Q: What is the target, and where does the binder sit?

A: It is a DNA-binding MarR family transcriptional regulator from Actinomycetes. The binder, an antibody Fv, is modelled against several helices and an adjoining loop. Every structure here is computed, and every verdict on binding is a prediction from the modelled interface, not a measurement.

Q: The target sequence is: MSHPRHELDQVVHSPVRFSIMAALSPLDRAEFRMLRDTVEVSDSALSQHLTTLEQADYIIVTKAQKGRRTTTWVSLTPTGREAFRHHLQTLNRIAQQPAAGDAE

The starting antibody, numbered sequentially along each chain, is: VH: QVQLVQSGAEVKKPGASVKVSCKGSGYIFLFSGIHWVRQAPGQRLEWIGEIIAIVNLKKYNQKFKGRVTLTVDISASTAYMELSSLRSEDTAVYYCARRDLLDGYFTNIWGQGTLVTVSS VL: DVVMTQSPLSLPVTPGEPASISCRSSQSLLFSDGKNWLNWYLQKPGQSPQLLIYGASNRASGVPDRFSGSGSGTDFTLKISRVEAEDVGVYYCMQQVFLPLTFGQGTKVEIK

Here is the predicted structure of the unmutated complex.
């Protein structure tokens, strides 16, 4: 019997990456600039976090033409949506845990 | 019983601000995205923005850039929308609507609406 | 912004007859997860909007079988197989693919 904290997904359990996934959750896709402004990070910081999420198969990054410019689009994968949901459920279980003495 | 209860109607003068509240019950408020949508008389529904409580993350329709502020008070299970520099064109019914982060990504529970009238 | 265009804007019906409402988006709503992130809402007189259809074709909980949604990409349809008096109101489509989220103009369904 392990404490629920051991089920936390360390890829999702970053303040910035958790915020990125939350921002994407109501949408099929979002533009890179929209995500950057929403989570309030630099271009380079966002790019690094997106790489981590992409390597975990939690997002897809797509380049597409918007007018004369190439635009980067980001979407949650089905795996990423399930990982986000599971992370919320795990946080809820931790919050519902009895006091430490009771958990022994 | 999941419910969203909004504050009462407001009458404001041009240039003033209004703050509409949206109190939730019957669910875990922390796992909510609260959308704000308005409907001016005879007009289509217009999305204002969303606030996601657990990360205090805000998304705004750029049409309202600089005039709208979304906030939450988690301990009171209440979301707020403040609209500043009011104009007569802002006369509308303002709705909050809840998105459950655990179950999906569509808005299925709406508040009763708050009429805001801006008259000179 | 993605423009959502509904047709017709006014739809007088006789109870018991079918009704059909069209919604067209200025950009494709079919994306990477294979879903169309298009929703339909009904706003009955004096009420707030209520969800009828999500993801183009899925009925929300408690919505009668007489409501059905179809379509993909840019063209979507809401059908009411037999209109009842309680179905009067304004029907809106809404896209949930691009920010800002955008609604159609509305289709007013009323008894003639």
């Amino acid at each position: 019997m392990s404490h629920p904290r051991h089920e936390l997904d360390q890829v999702v359990h970053s303040p910035v990456r958790f915020s990125i996934m939350a921002a994407l959750s109501p949408l099929d896709r979002a533009e890179f600039r929209m995500l950057r402004d929403t989570v309030e990070v630099s271009d380079s910081a966002l790019s690094q976090h997106l790489t981590t999420l992409e390597q975990a198969d939690y997002i897809i990054v797509t380049k597409a033409q918007k007018g004369r410019r190439t635009t980067t689009w980001v979407s949650l994968t089905p795996t990423g949506r399930e990982a986000f949901r599971h992370h919320l459920q795990t946080l809820n279980r931790i919050a519902q845990q009895p006091a430490a003495g009771d958990a022994e | 019983q999941v419910q969203l209860v909004q504050s009462g109607a407001e009458v404001k003068k041009p240039g003033a601000s209004v703050k509409v509240s949206c109190k939730g019950s019957g669910y875990i408020f922390l796992f909510s995205g609260i959308h704000w949508v308005r409907q001016a008389p005879g007009q289509r529904l217009e999305w204002i923005g969303e606030i996601i409580a657990i990360v205090n993350l805000k998304k705004y329709n750029q049409k309202f850039k600089g005039r709208v502020t979304l906030t939450v008070d988690i301990s009171a299970s209440t979301a707020y929308m403040e609209l500043s520099s009011l104009r007569s064109e802002d006369t509308a019914v303002y709705y909050c609507a809840r998105r459950d982060l655990l179950d999906g990504y569509f808005t299925n529970i709406w508040g009763q609406g708050t009429l805001v009238t801006v008259s000179s | 912004d993605v423009v959502m265009t509904q047709s017709p804007l006014s739809l007088p019906v006789t109870p018991g007859e079918p009704a059909s409402i069209s919604c067209r988006s200025s950009q494709s709503l079919l994306f990477s997860d294979g879903k169309n992130w298009l929703n339909w809402y009904l706003q009955k007189p004096g009420q707030s909007p209520q969800l009828l259809i999500y993801g183009a074709s899925n009925r929300a909980s408690g919505v009668p079988d007489r409501f059905s949604g179809s379509g993909s990409g840019t063209d979507f349809t809401l059908k009411i197989s037999r209109v009842e008096a309680e179905d009067v109101g304004v029907y809106y489509c809404m896209q949930q693919v691009f920010l800002p989220l955008t609604f159609g103009q509305g289709t007013k369904v009323e008894i003639k």

Does light-chain Phe31 to Arg favour or disfavour binding?

A: It is predicted to do neither, so the starting design stays. Phe31 rests against target Asp28, whereas Arg hydrogen-bonds to the backbone of target Ser25 and Pro26. Its positive charge lies near target Arg81, which may offset those bonds.

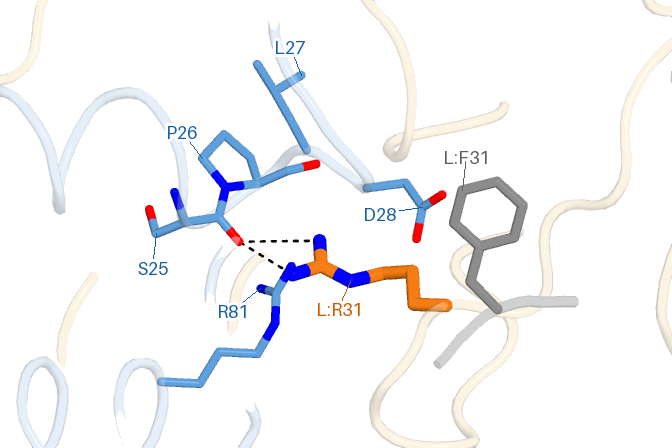
Light-chain Phe31 to Arg, with the old side chain gray, the new one orange, and target residues including Ser25, Pro26, Asp28 and Arg81 blue. These views use one predicted model apiece and draw its polar contacts as dashes; a bond that most other predictions lack is treated as absent in the text.

Q: Do heavy-chain Ile52 to Leu and Leu102 to Tyr tighten or loosen the complex?

A: They loosen the modelled complex. Ile52 originally meets target Ala22, and Leu102 meets target Leu88. The mutant cannot be placed reliably, and neither edit can be blamed alone.

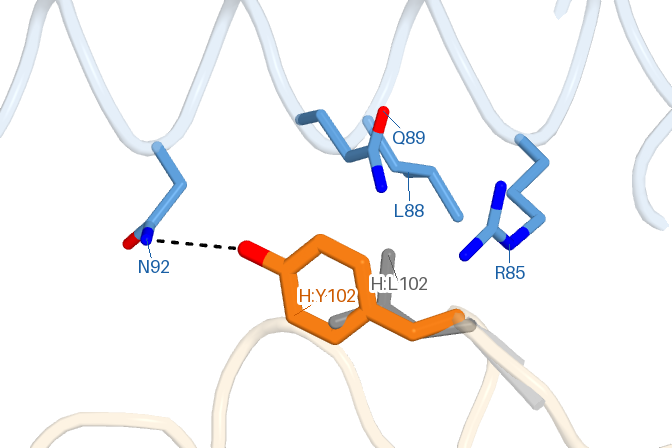
Heavy-chain Leu102 to Tyr, beside target Arg85, Leu88 and Gln89.

Q: What is the effect of heavy-chain Val55 to Gly with Leu57 to Ile?

A: Unfavourable: predicted binding suffers. Val55 covers target Phe18, while Leu57 fits against target Ala23, Thr38 and Val39. Removing one side chain and reshaping the other may spoil this packing, though the mutant's position is uncertain.

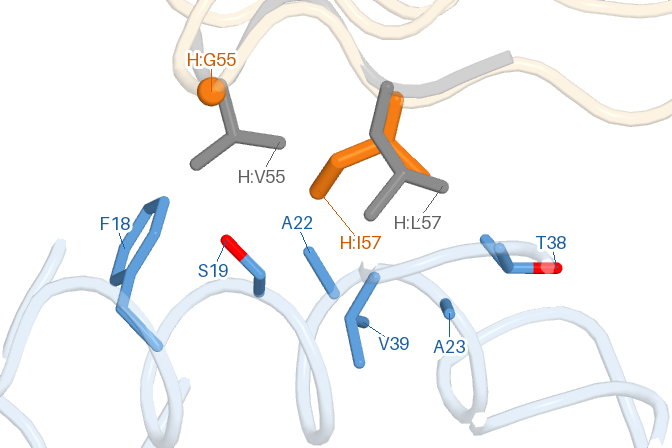
Heavy-chain Val55 to Gly and Leu57 to Ile, near target Phe18, Ala23, Thr38 and Val39.

Q: Does heavy-chain Ile28 to Val favour binding?

A: It makes little predicted difference and is not kept. A glancing contact with target Asn92 disappears, while heavy-chain Leu101 picks up target Leu88.

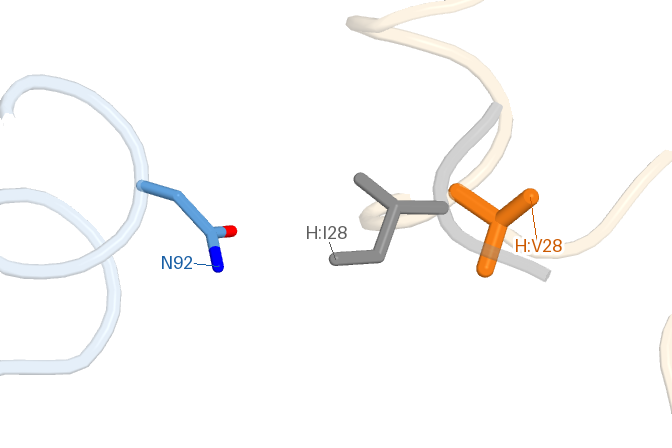
Heavy-chain Ile28 to Val, near target Asn92.

Q: Do heavy-chain Gly104 to Pro and light-chain Leu99 to Trp tighten the complex?

A: They tighten it in the model, making this the best design so far. Pro104 brushes target Ser25, Arg81 and Arg85, where Gly had no lasting contact. Trp99, like Leu, lies against target Leu27 and Met34. Proline may stiffen its loop and tryptophan may fill the hydrophobic patch better, but their contributions cannot be separated.

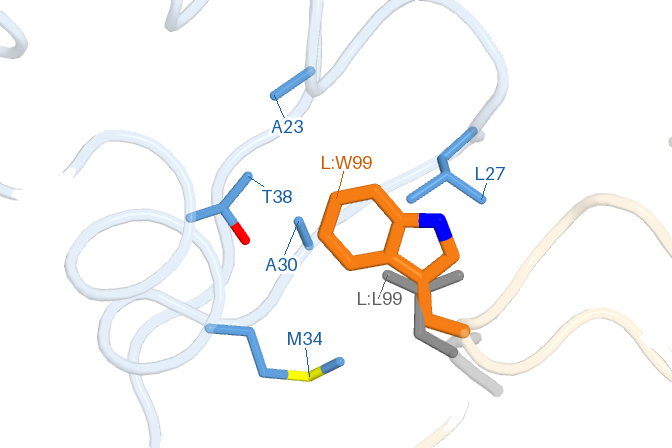
Light-chain Leu99 to Trp, beside target Leu27 and Met34.

Q: How would you characterise heavy-chain Phe31 to Tyr with Arg99 to Pro?

A: Very unfavourable: predicted binding suffers greatly. Phe31 sits against target Leu88, Leu91 and Asn92, and Arg99 hydrogen-bonds to target Ser25. Proline cannot donate that bond and might distort the loop, but there is no dependable structure to confirm this.

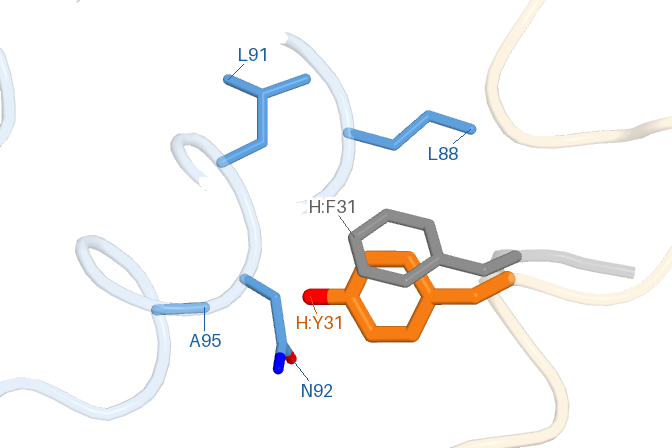
Heavy-chain Phe31 to Tyr, near target Leu88, Leu91 and Asn92.

Q: Do heavy-chain Val55 to Ser and light-chain Trp99 to Tyr favour binding?

A: They are predicted to disfavour it strongly. Val55 contacts target Phe18, and Trp99 contacts target Leu27 and Met34. Smaller, more polar replacements probably suit these greasy surfaces poorly, although the new arrangement is unresolved.

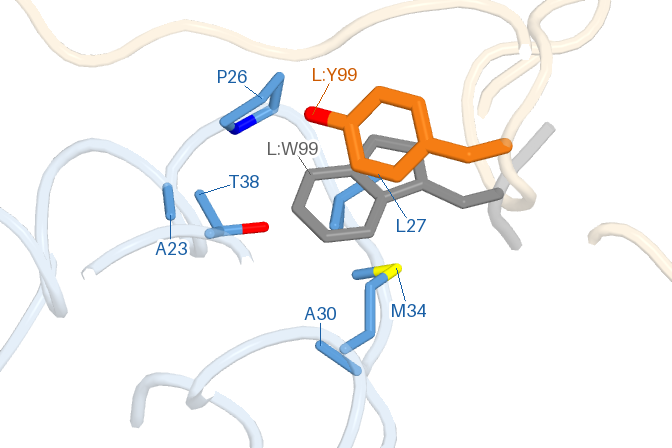
Light-chain Trp99 to Tyr, beside target Leu27 and Met34.

Q: Do light-chain Gln96 to Phe and Phe98 to Tyr tighten or loosen the complex?

A: They loosen it in the model. Gln96 hydrogen-bonds to the backbone of target Pro26, which a phenyl ring cannot do, and that loss is a plausible cause. Light-chain position 98 only grazes the target with either ring.

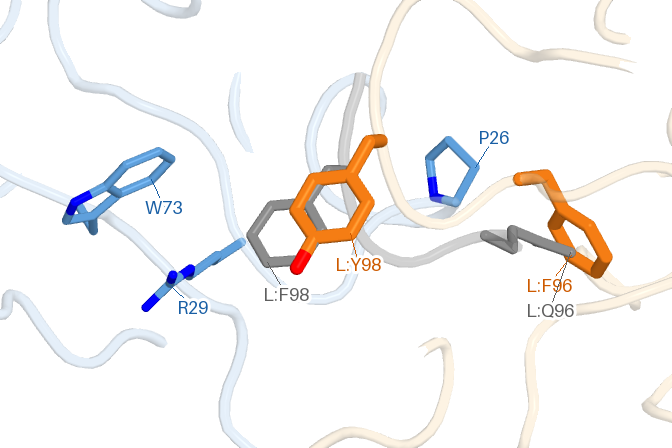
Light-chain Gln96 to Phe and Phe98 to Tyr, near target Pro26, Arg29 and Trp73.

Q: What does light-chain Phe31 to Arg do in the best design so far?

A: Here predicted binding suffers. Phe31 leans on target Asp28 and Arg29. Arg forms a salt bridge with target Asp28 and a hydrogen bond to the backbone of target Leu27, yet again approaches target Arg81. Repulsion may outweigh the gains, though the contacts do not clearly explain why the same edit is neutral in the starting design.

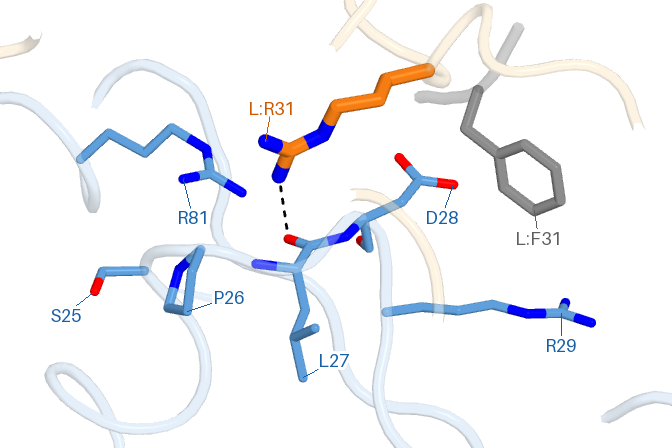
Light-chain Phe31 to Arg, beside target Leu27, Asp28 and Arg81.

Q: Does heavy-chain Arg99 to Ala favour or disfavour binding?

A: It disfavours binding in the prediction. Arg99 hydrogen-bonds to target Ser25 and rests on target Pro26. Alanine, apparently too short to reach, loses both contacts.

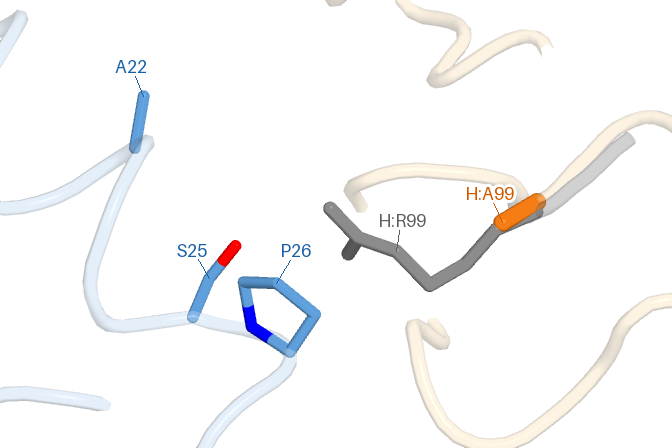
Heavy-chain Arg99 to Ala, near target Ser25 and Pro26.

Q: Do light-chain Gln96 to Phe and Val97 to Tyr tighten the complex?

A: They loosen the modelled complex. Tyr97 turns a faint contact with target Asp28 into packing and a hydrogen bond, but Phe96 again gives up the bond to target Pro26. Both mutants carrying Phe96 fall behind, suggesting that the glutamine matters, though neither isolates it.

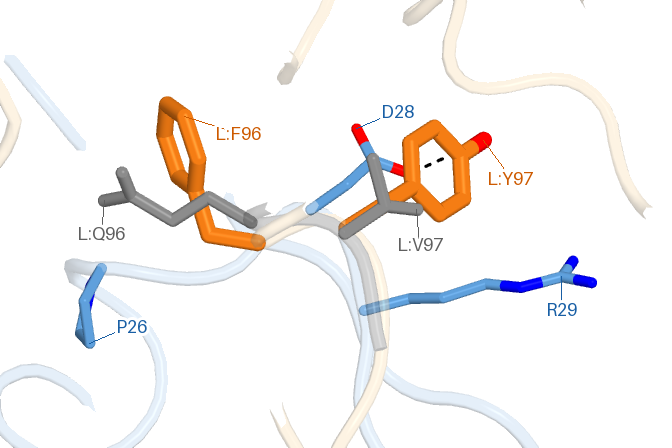
Light-chain Gln96 to Phe and Val97 to Tyr, beside target Pro26, Asp28 and Arg29.

Q: What is the effect of heavy-chain Leu102 to Ile?

A: Unfavourable, by prediction. Leu102 lies against target Arg85 and Leu88, and its backbone hydrogen-bonds to that arginine. Ile keeps only target Leu88, and heavy-chain Leu57 loses target Val39, so the altered shape may shift the fit more widely.

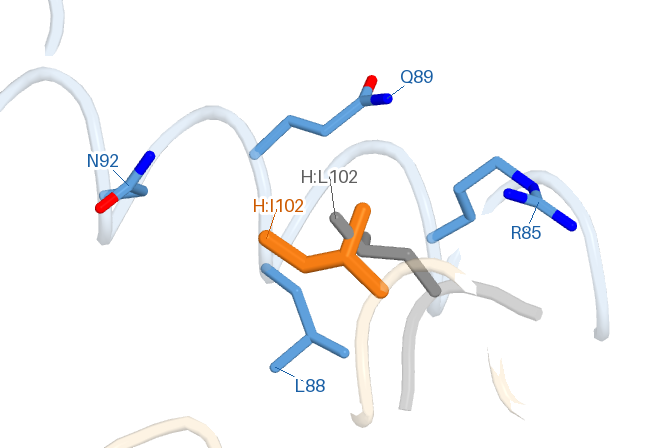
Heavy-chain Leu102 to Ile, near target Arg85 and Leu88.

Q: Does light-chain Phe98 to Gln favour or disfavour binding?

A: It strongly favours predicted binding and gives the best design so far. Phe98 merely skims target Leu27 and Arg29, whereas Gln hydrogen-bonds to target Arg29 and settles against target Trp73. Light-chain Trp37 also gains target Leu27 and Asp28, and light-chain Gln96 pairs its backbone with that of target Asp28. A flexible amide seems to let the light chain seat more closely on this loop.

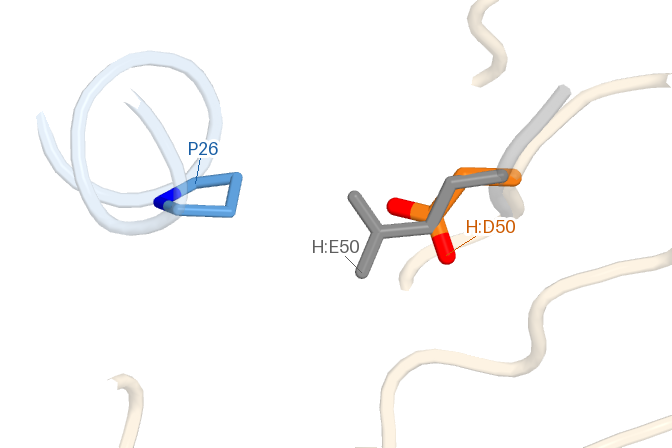
Heavy-chain Glu50 to Asp, near target Pro26.

Q: There is also a mutant that comes just before the Gln98 edit, made on the design still carrying light-chain Phe98. Does its edit, heavy-chain Glu50 to Asp, tighten or loosen that complex?

A: It loosens it in the model and is not kept. Glu50 just reaches target Pro26, and the shorter Asp loses touch, while heavy-chain Leu57 gains target Ser19. Such small changes do not really explain the result.

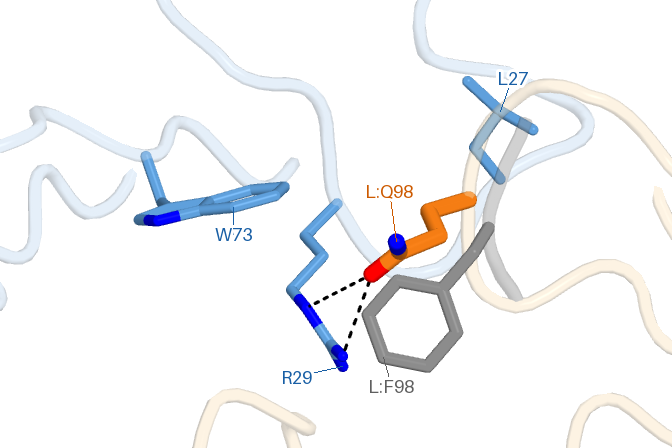
Light-chain Phe98 to Gln, beside target Leu27, Arg29 and Trp73.

Q: With light-chain Gln98 carried forward, how would you characterise heavy-chain Leu102 to Tyr with light-chain Phe31 to Gly?

A: Favourable: predicted binding improves, and both edits are kept. Tyr102 retains packing against target Arg85 and Leu88, adds target Gln89, and makes hydrogen bonds with the first two. Gly31 removes a ring that by now has only marginal contacts. The backbone of light-chain Ser32 gains a bond to target Asp28, while light-chain Gln96 loses its own. Either edit could supply the improvement.

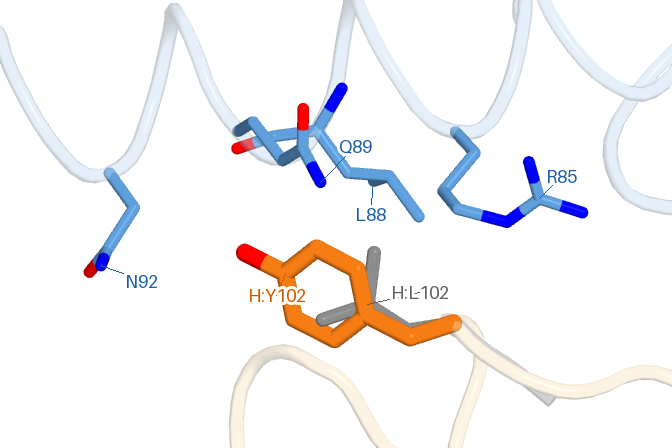
Heavy-chain Leu102 to Tyr, near target Arg85, Leu88 and Gln89.

Q: Does light-chain Val97 to Phe favour or disfavour binding?

A: Neither, in the prediction, so Val stays. Both residues pack against target Asp28 and Arg29 and bond to them backbone to backbone, which may explain the tolerance. Light-chain Trp37 gains a hydrogen bond to target Asp28, while heavy-chain Tyr102 loses its bond to target Arg85.

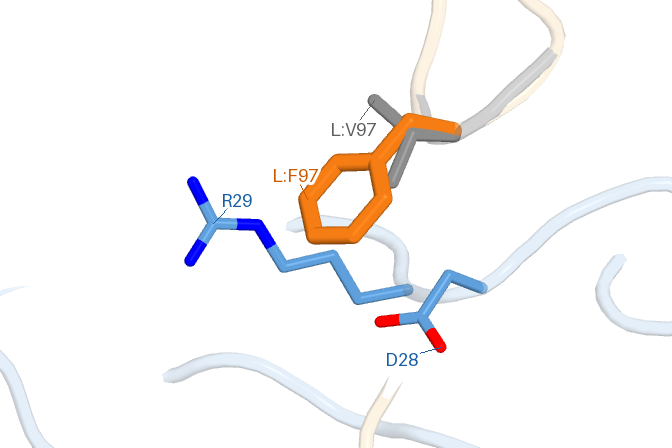
Light-chain Val97 to Phe, beside target Asp28 and Arg29.

Q: Do heavy-chain Tyr102 to Phe and light-chain Trp37 to Tyr tighten the complex?

A: The modelled complex is about as tight as before, and neither is kept. Phe102 holds target Leu88 and Gln89 without the hydrogen bonds. Tyr37 keeps target Leu27 and Asp28, loses target Pro26, and hydrogen-bonds to target Arg81. Gains and losses may balance.

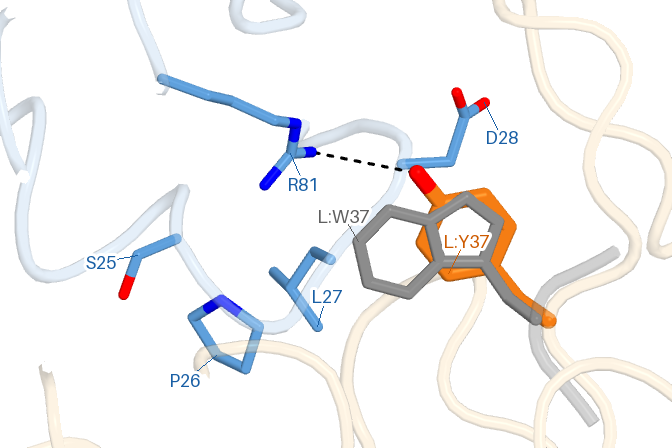
Light-chain Trp37 to Tyr, near target Pro26, Leu27, Asp28 and Arg81.

Q: What is the effect of heavy-chain Tyr102 to Thr?

A: Neutral: predicted binding is essentially unaltered, so Tyr stays. Thr still meets target Arg85 and Leu88 but loses the hydrogen bonds and target Gln89. Elsewhere, heavy-chain Leu57 gains target Ser19, and light-chain Ser28 bonds to target Arg29. The aromatic ring therefore looks dispensable here.

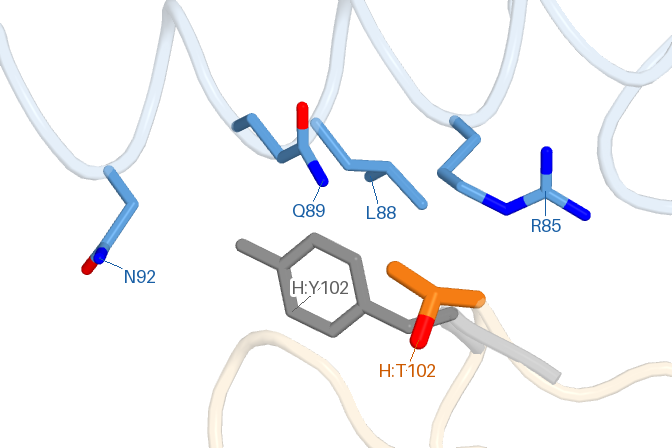
Heavy-chain Tyr102 to Thr, beside target Arg85, Leu88 and Gln89.

Q: Which design ranks best overall?

A: The one combining heavy-chain Leu102 to Tyr and Gly104 to Pro with light-chain Phe31 to Gly, Phe98 to Gln and Leu99 to Trp. Its interface is confidently modelled, and it is predicted to bind far better than the start.

Its sequence is: VH: QVQLVQSGAEVKKPGASVKVSCKGSGYIFLFSGIHWVRQAPGQRLEWIGEIIAIVNLKKYNQKFKGRVTLTVDISASTAYMELSSLRSEDTAVYYCARRDLYDPYFTNIWGQGTLVTVSS VL: DVVMTQSPLSLPVTPGEPASISCRSSQSLLGSDGKNWLNWYLQKPGQSPQLLIYGASNRASGVPDRFSGSGSGTDFTLKISRVEAEDVGVYYCMQQVQWPLTFGQGTKVEIK

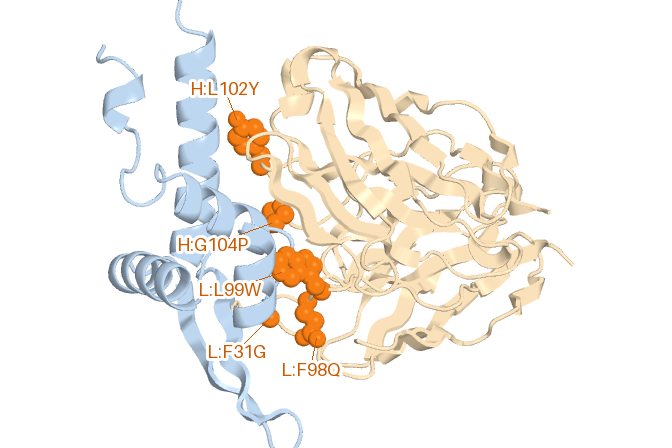
The whole complex, with the target pale blue, the binder pale orange, and side chains that differ from the start as orange spheres.

Q: What does this target want from a binder?

A: On the helices, the predictions favour hydrophobic cover: heavy-chain Ile54 and Val55 on target Phe18, heavy-chain Ile52 and Leu57 on target Ala22 and Ala23, and heavy-chain Phe31 around target Leu88. Light-chain Trp99 spans the patch around target Leu27 and Met34. Heavy-chain position 102 accepts Tyr or Thr against target Arg85 and Leu88, although Ile fares worse than Leu.

Around the target's loop, they favour well-placed hydrogen bonds: heavy-chain Arg99 to target Ser25, light-chain Gln96 to target Pro26, and light-chain Gln98, the clearest single gain, to target Arg29. Light-chain position 97 bonds through its backbone and accepts Val or Phe.

The predictions argue against shortening heavy-chain Arg99 or Glu50, and show no benefit from a positive charge near target Arg81. With less certainty, because the edits come in pairs, they also disfavour Gly or Ser at heavy-chain position 55 and Phe at light-chain position 96.